A phenylalanine on a helix near the C-terminus marked the middle of the binding site on this target, an XRE family transcriptional regulator from a Bacillota bacterium. Around its ring lay a mixture of nonpolar and charged side chains, with the target's N-terminal loop running alongside.

Target sequence: MNPLADNNQKLPLWMQELLDKVKSITFLADDEEAVFDRCLMAPVICESPLSYDKLEELDEEDDFTRELGKLVNAKWTGTKRELCEKALLLENTFYKIQAGKRLPGRDTIICLSLALGLNVEEAQRLLGYLGYGLSEHIKRDFIIMYCLDKGKSPMEANFILEKCGLRLLGPND

The starting design, a 70-residue minibinder: MTIKETIAMYKYELRRTIVMLPSIRGIIADPSTDGELLEFYKNELKAYKRRRKTAYQLIPEEERKLRAQQ

Backbone model:
Amino acid sequence: MNPLADNNQKLPLWMQELLDKVKSITFLADDEEAVFDRCLMAPVICESPLSYDKLEELDEEDDFTRELGKLVNAKWTGTKRELCEKALLLENTFYKIQAGKRLPGRDTIICLSLALGLNVEEAQRLLGYLGYGLSEHIKRDFIIMYCLDKGKSPMEANFILEKCGLRLLGPND
Amino acid sequence: MTIKETIAMYKYELRRTIVMLPSIRGIIADPSTDGELLEFYKNELKAYKRRRKTAYQLIPEEERKLRAQQ
């Protein structure tokens, strides 16, 4: 018997429907870290002629800082402290990211995307600047994509992730 | 389950509870939260607070059992 089990409160209908849909889908993995070995075994199709394209990828980090700044200016009308609170992010970390002095982790970009109200396409673009992405075939990412589509906050996403036993968003998780 | 495994499980659940409390408080504080969802999240907050209190009681009890075994 687990004395720390959840209480018996009924979930809101939309949340129960989401959890039922998640249970009905066969995912490749619970999270992005579990797909590492699969990516290593994928065949490489075009090796030699792509070195020039890889140089463009190295420039994406400067483009990330610029794009984030545009999105914050366009999407956020409150204080930077309020944005950080919504994004589950320390103010000092955010200031360093804005200044280009620190690269954010994947979950930091996800939290900012949720807090800024980005849709899935906008979040994928922002993640892509640093070589990250969301996949509907990964359970954790599917839930995050649902939250982006429905305008859920990082805190609301965390509630759903917790109910699924998945890794939570936020610092030190 | 061993005493050590039980302690590890309780500490894991406590850590998740501690992370969840600010998230639930943030949802409750958000003016855009639907009124029906507000009552749901307030009840969840009470449940997470009870879980935290229970973990603070159980972990020392299990640690005492482990020390008595040694």

The binder presented two helices. The first laid Met20, Ser23 and Ile27 along the target helix bearing Met155, Phe159 and Glu162. The second brought Phe40, Tyr41 and Glu44 against target Phe159, and both helices also met the target's N-terminal loop. Each substitution was made singly on the best design so far. All structures and outcomes described here were computed, by predicting each complex and assessing its interface, and none was measured.

## Design 1: E44Q

With E44Q, in the binder's second helix, the design ranked far worse than the start and was set aside. Glu44 had rested against target Phe159, hydrogen-bonded to target Gln9 and formed a salt bridge with target Lys163. Glutamine has nearly the same shape but no charge, so loss of the ion pair is a plausible cause. The variant could not be placed reliably on the target, however, leaving its own contacts unknown.

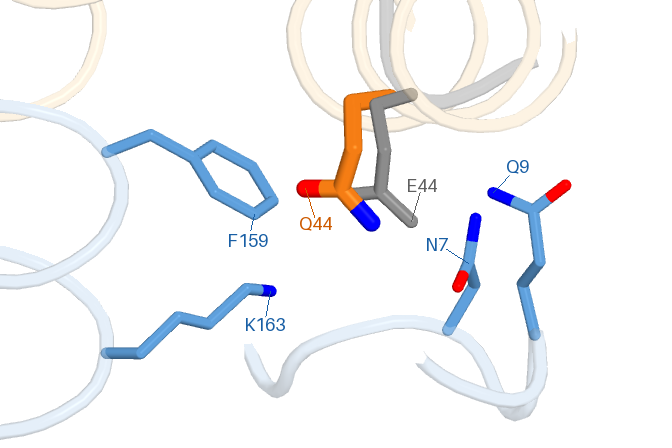
E44Q laid onto the earlier design's pose, with the old side chain in gray, the new one in orange, and target Asn7, Gln9, Phe159 and Lys163 in blue. In every panel, a dashed line is a polar contact in that particular model; the text follows the consensus of the predictions, so the two can differ.

## Design 2: M9H

The first-helix substitution M9H also ranked far lower, and the starting design stood. Met9 had leaned on target Asn2, near the tip of the N-terminal loop. Histidine is more rigid and polar than methionine and may have fitted there less readily. No dependable binding arrangement emerged, and so peripheral a contact does not explain the size of the loss.

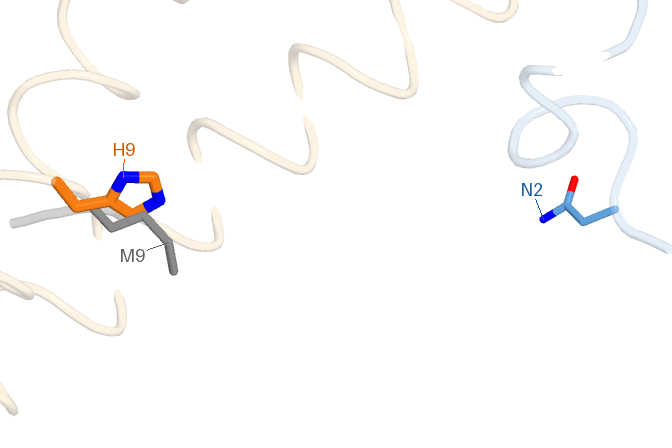
The binder's M9H substitution beside target Asn2.

## Design 3: L37D

L37D, early in the second helix, was predicted to stabilize the complex. Leucine had simply lain against target Pro12. Aspartate kept that contact and added a hydrogen bond to target Trp14, whose indole NH is a natural partner for a carboxylate. Elsewhere, Asp30 and Ser32 in the binder's connecting loop engaged target Lys86, and binder Phe40 reached target Lys10.

Asp37 did sit near the like charge of target Glu156, and binder Arg51 lost its hydrogen bond to the backbone of target Leu4, although binder Glu13 no longer lay close to target Glu162. The gains apparently outweighed the costs, and L37D was carried forward.

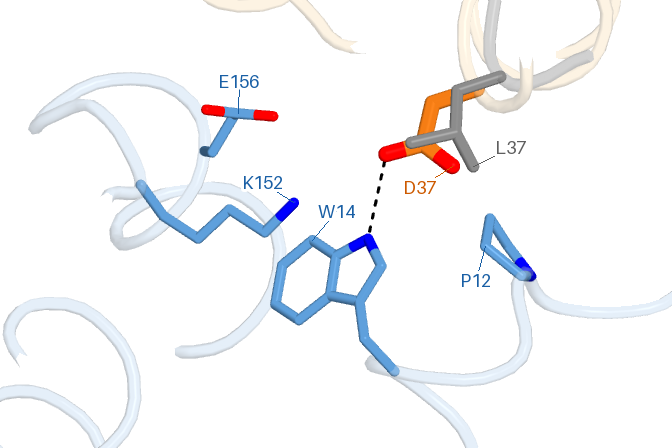
L37D with target Pro12, Trp14, Lys152 and Glu156.

## Design 4: G26R

Introducing G26R late in the first helix gave a design that ranked far worse than the best design so far. Gly26 had only grazed target Met155, and with arginine in its place the binder's position on the target became uncertain. A long, charged side chain may have been hard to accommodate where there had been only a hydrogen, but there were no reliable contacts to confirm this. Glycine was retained.

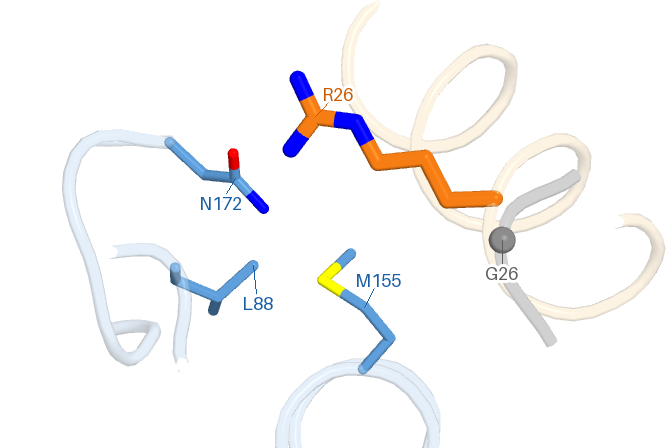
G26R with target Leu88, Met155 and Asn172.

## Design 5: D30Y

The loop substitution D30Y ranked lower and was not kept. Asp30 had formed a salt bridge with target Lys86, whereas tyrosine settled against target Met155. Binder Ser32 also lost its hydrogen bond to that lysine, and binder Asp37 lost contact with target Pro12. An aromatic ring is usually a good neighbor for methionine, but here it seemingly did not repay the loss of the loop's polar attachment.

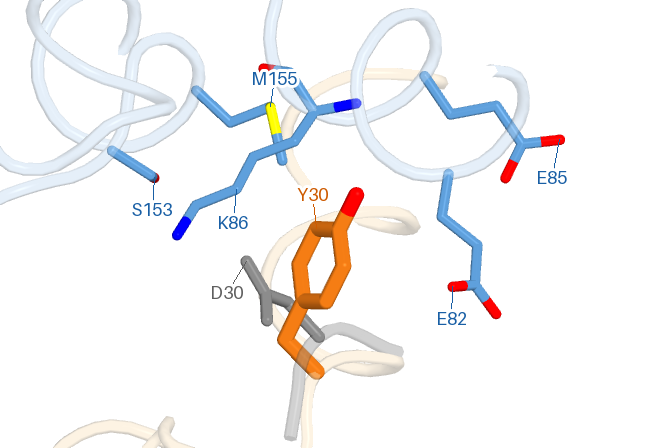
D30Y with target Glu82, Glu85, Lys86, Ser153 and Met155.

## Design 6: Y10H

Y10H, in the first helix, was predicted to destabilize the complex greatly. Tyr10 had covered target Pro3 and Leu4, while histidine made no lasting contact. Binder Leu58 also let go of target Pro3, and farther away binder Ser32 and Phe40 parted from target Lys86 and Lys10, respectively. A broad aromatic face suits proline and leucine, and the smaller, more polar imidazole probably could not cover them as well. Tyrosine stayed.

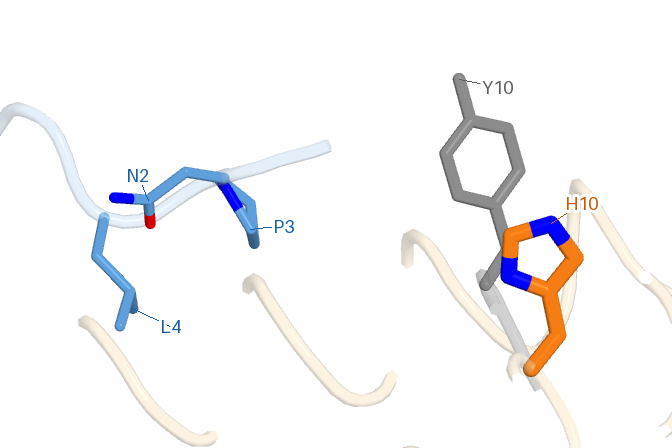
Y10H beside target Asn2, Pro3 and Leu4.

## Design 7: V19R

The design carrying V19R, in the first helix, ranked higher and became the best design so far. Valine had touched target Leu168. Arginine preserved this contact and also hydrogen-bonded to the backbone of target Leu169. The benefit may have come from its dual character, a nonpolar stem ending in hydrogen-bond donors. Binder Arg51 also regained its bond to the backbone of target Leu4, while binder Arg16 gave up its salt bridge with target Glu162. Both L37D and V19R were now carried forward.

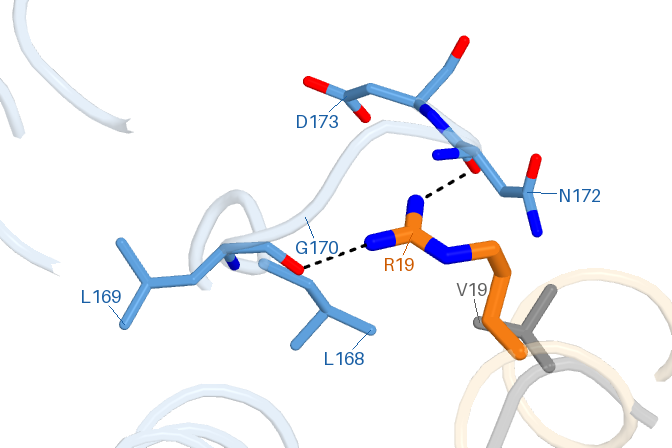
V19R with target Leu168, Leu169, Gly170, Asn172 and Asp173.

## Design 8: G26R with Arg19 present

G26R, made this time on the design containing V19R, ranked worse and was discarded. Where glycine had scarcely reached target Met155, arginine lay against it and hydrogen-bonded to the backbone of target Glu85. Binder Asp37 gained a salt bridge with target Lys152.

Along the first helix, however, binder Arg16 left target Gly165 and Leu166 for Glu162, and binder Arg19 lost its bond to target Leu169. The added bulk may have shifted how the helix sat. Arginine at position 26 was disfavored in both backgrounds, even when it made contacts of its own.

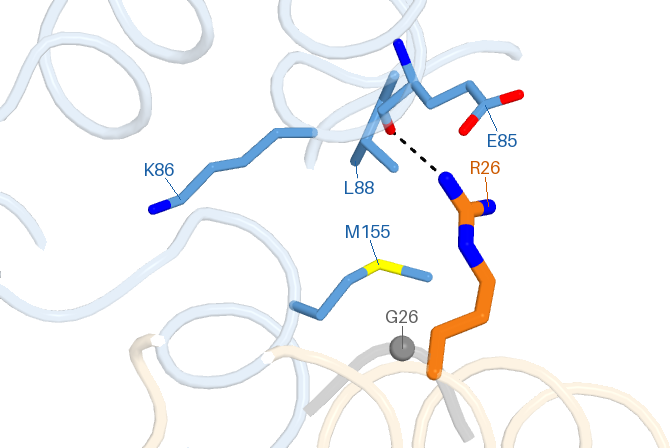
G26R with target Glu85, Lys86, Leu88 and Met155.

## Design 9: Y48V

With Y48V, midway along the second helix, the design ranked far lower. Tyr48 had both rested on target Glu162 and hydrogen-bonded to it, but valine found no stable partner. Binder Arg16 and Arg19 lost their bonds to the target backbone at Leu166 and Leu169. New salt bridges, from binder Arg16 to target Asp6 and binder Asp37 to target Lys152, did not compensate. Valine probably left a gap, and its branched side chain is also a modest helix former. Tyr48 was kept.

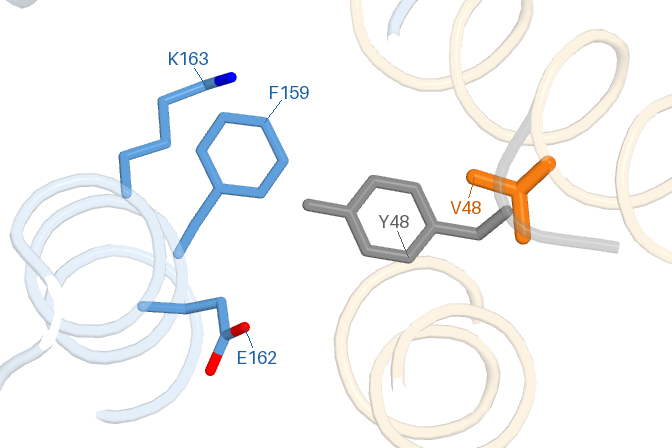
Y48V with target Phe159, Glu162 and Lys163.

## Design 10: P60K

P60K, toward the far end of the second helix, ranked worse, so proline remained. Neither residue made a persistent contact with the target. Nearby, binder Leu58 gained contact with target Leu4, but binder Tyr10 slipped off target Pro3 and binder Arg51 lost its bond to the target backbone. Proline may have shaped this end of the binder in a useful way, though the contacts offer no direct explanation.

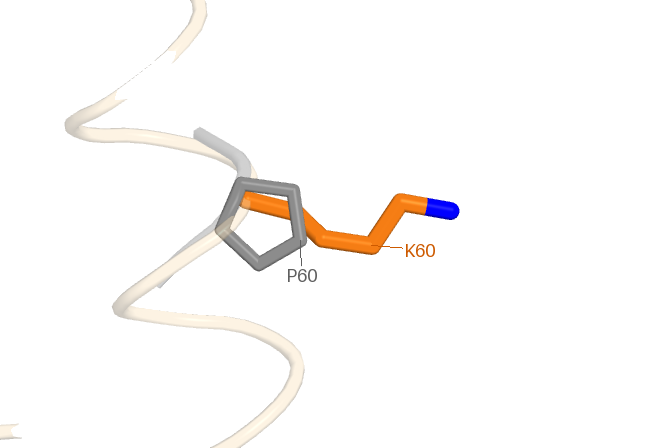
P60K, with no target residue close enough to be drawn.

## Design 11: R51V

The second-helix substitution R51V was predicted to destabilize the complex and was dropped. Arg51 had lain against target Leu4, hydrogen-bonded to its backbone and formed salt bridges with target Asp6 and Glu162. Valine retained only the nonpolar contact. Binder Arg16 took up a salt bridge with target Glu162, but it and binder Arg19 lost their bonds to the target backbone. Linking the target's N-terminal loop to its helix appeared to be worth more than relieving the like-charge approach of Arg51 to target Lys163.

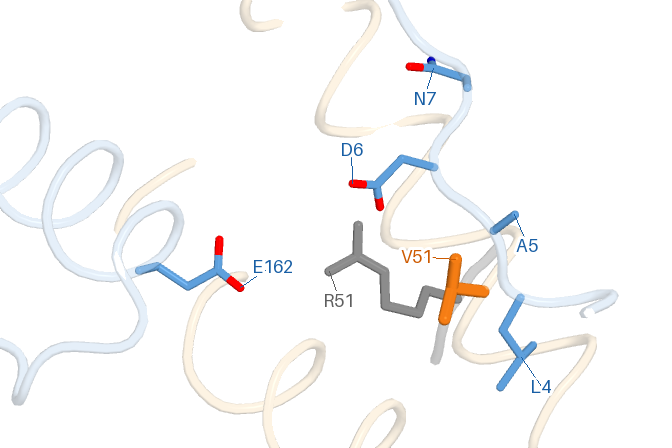
R51V with target Leu4, Ala5, Asp6, Asn7 and Glu162.

## Design 12: S23G

After S23G, in the first helix, the design ranked lower and was not retained. Ser23 had touched target Met155 and hydrogen-bonded to target Asn158, whereas glycine merely brushed the methionine. Binder Arg16 gained contact with target Leu168, but binder Asp30 lost its salt bridge with target Lys86. Removing the side chain likely left space unfilled, and glycine's flexibility may also have loosened the helix.

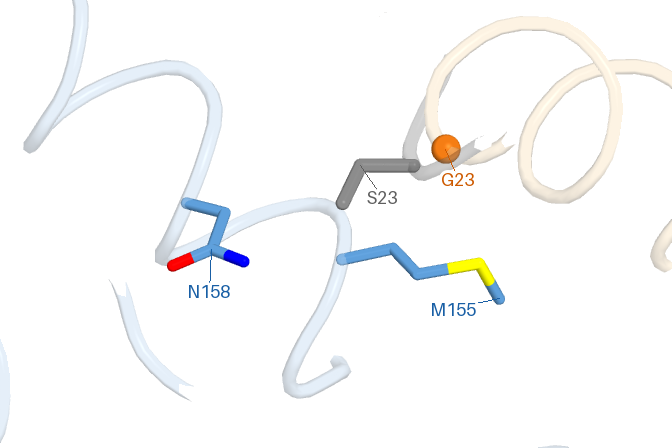
S23G beside target Met155 and Asn158.

## Design 13: S23I

S23I, at the same position, ranked better. Isoleucine gave up serine's hydrogen bond but fitted against target Met155, Asn158, Phe159, Glu162 and Leu168. Its neighbors adjusted: binder Arg19 moved from target Leu168 into a salt bridge with target Glu162, and binder Arg16 released target Gly165 and Leu166. Binder Asp37 also paired with target Lys152.

The order of glycine, serine and isoleucine suggested that filling this largely nonpolar hollow mattered more than hydrogen bonding at its edge. S23I joined L37D and V19R in the best design so far.

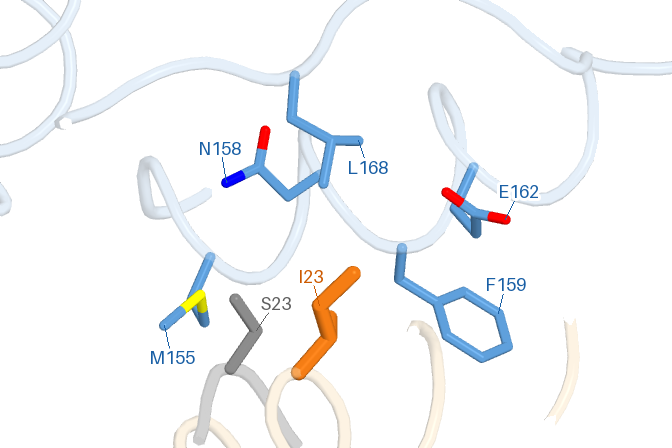
S23I with target Met155, Asn158, Phe159, Glu162 and Leu168.

## Design 14: N43Q

N43Q, in the second helix, left the ranking essentially unchanged and was not adopted. Asn43 had touched and hydrogen-bonded to target Gln9, while the longer glutamine held no consistent contact. The bond may have been dispensable because binder Phe40 and Glu44 also engaged that target residue.

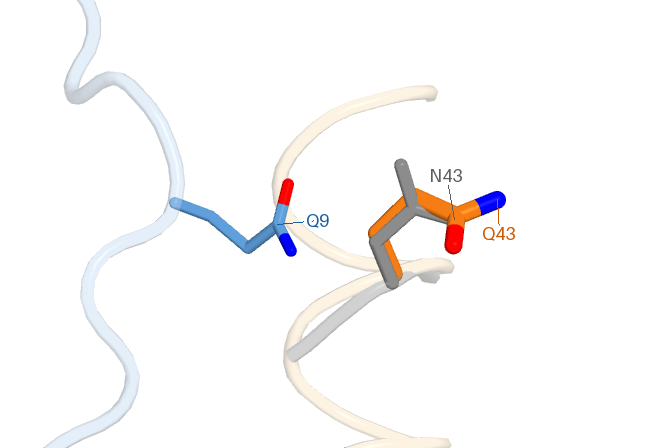
N43Q beside target Gln9.

## Design 15: Y48F

The design with Y48F, in the second helix, ranked about level with the best design so far, and tyrosine was left in place. In this background Tyr48 no longer bonded to target Glu162 and only skimmed target Asp6 and Lys163. Phenylalanine made a similarly faint contact with target Asn7. The hydroxyl thus seemed unimportant here. The contrast with valine pointed to a role for the ring, although valine had been tested before S23I, when Tyr48 had different contacts.

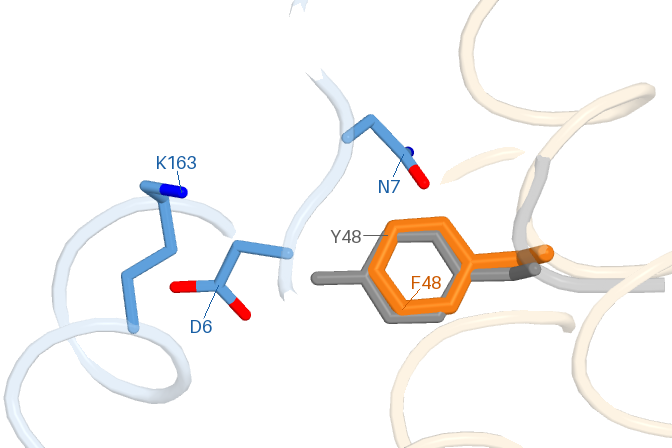
Y48F with target Asp6, Asn7 and Lys163.

## The resulting binder

Design 13, combining L37D, V19R and S23I, was the best overall. It ranked far higher than the start, and its interface was predicted with confidence.

Final sequence: MTIKETIAMYKYELRRTIRMLPIIRGIIADPSTDGEDLEFYKNELKAYKRRRKTAYQLIPEEERKLRAQQ

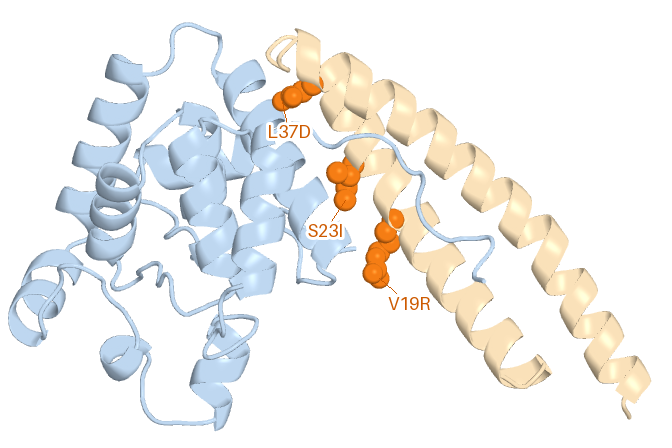
The whole final complex, with the target in pale blue, the binder in pale orange, and the side chains from V19R, S23I and L37D as orange spheres.

## What this target wants from a binder

The predictions favored a nonpolar center around target Phe159, supplied by binder Met20, Ile23, Ile24, Phe40 and Tyr41. Of these only position 23 was varied, and it did best with a substantial hydrophobic side chain. At the target's N-terminal loop, binder Met9 and Tyr10 were each strongly preferred to histidine.

Around that center, the predictions favored charged side chains with suitable partners. Binder Asp37 met target Trp14 and Lys152, binder Arg19 finished against target Glu162, binder Glu44 bonded to target Asn7 and Gln9, and binder Arg51 held target Leu4 and Asp6. Binder position 48 accepted either tyrosine or phenylalanine, and position 43 either asparagine or glutamine.

The binder changes predicted to be best avoided were neutralizing Glu44, shrinking position 23 to glycine, cutting position 48 or 51 down to valine, and introducing arginine at 26, tyrosine at 30 or lysine at 60.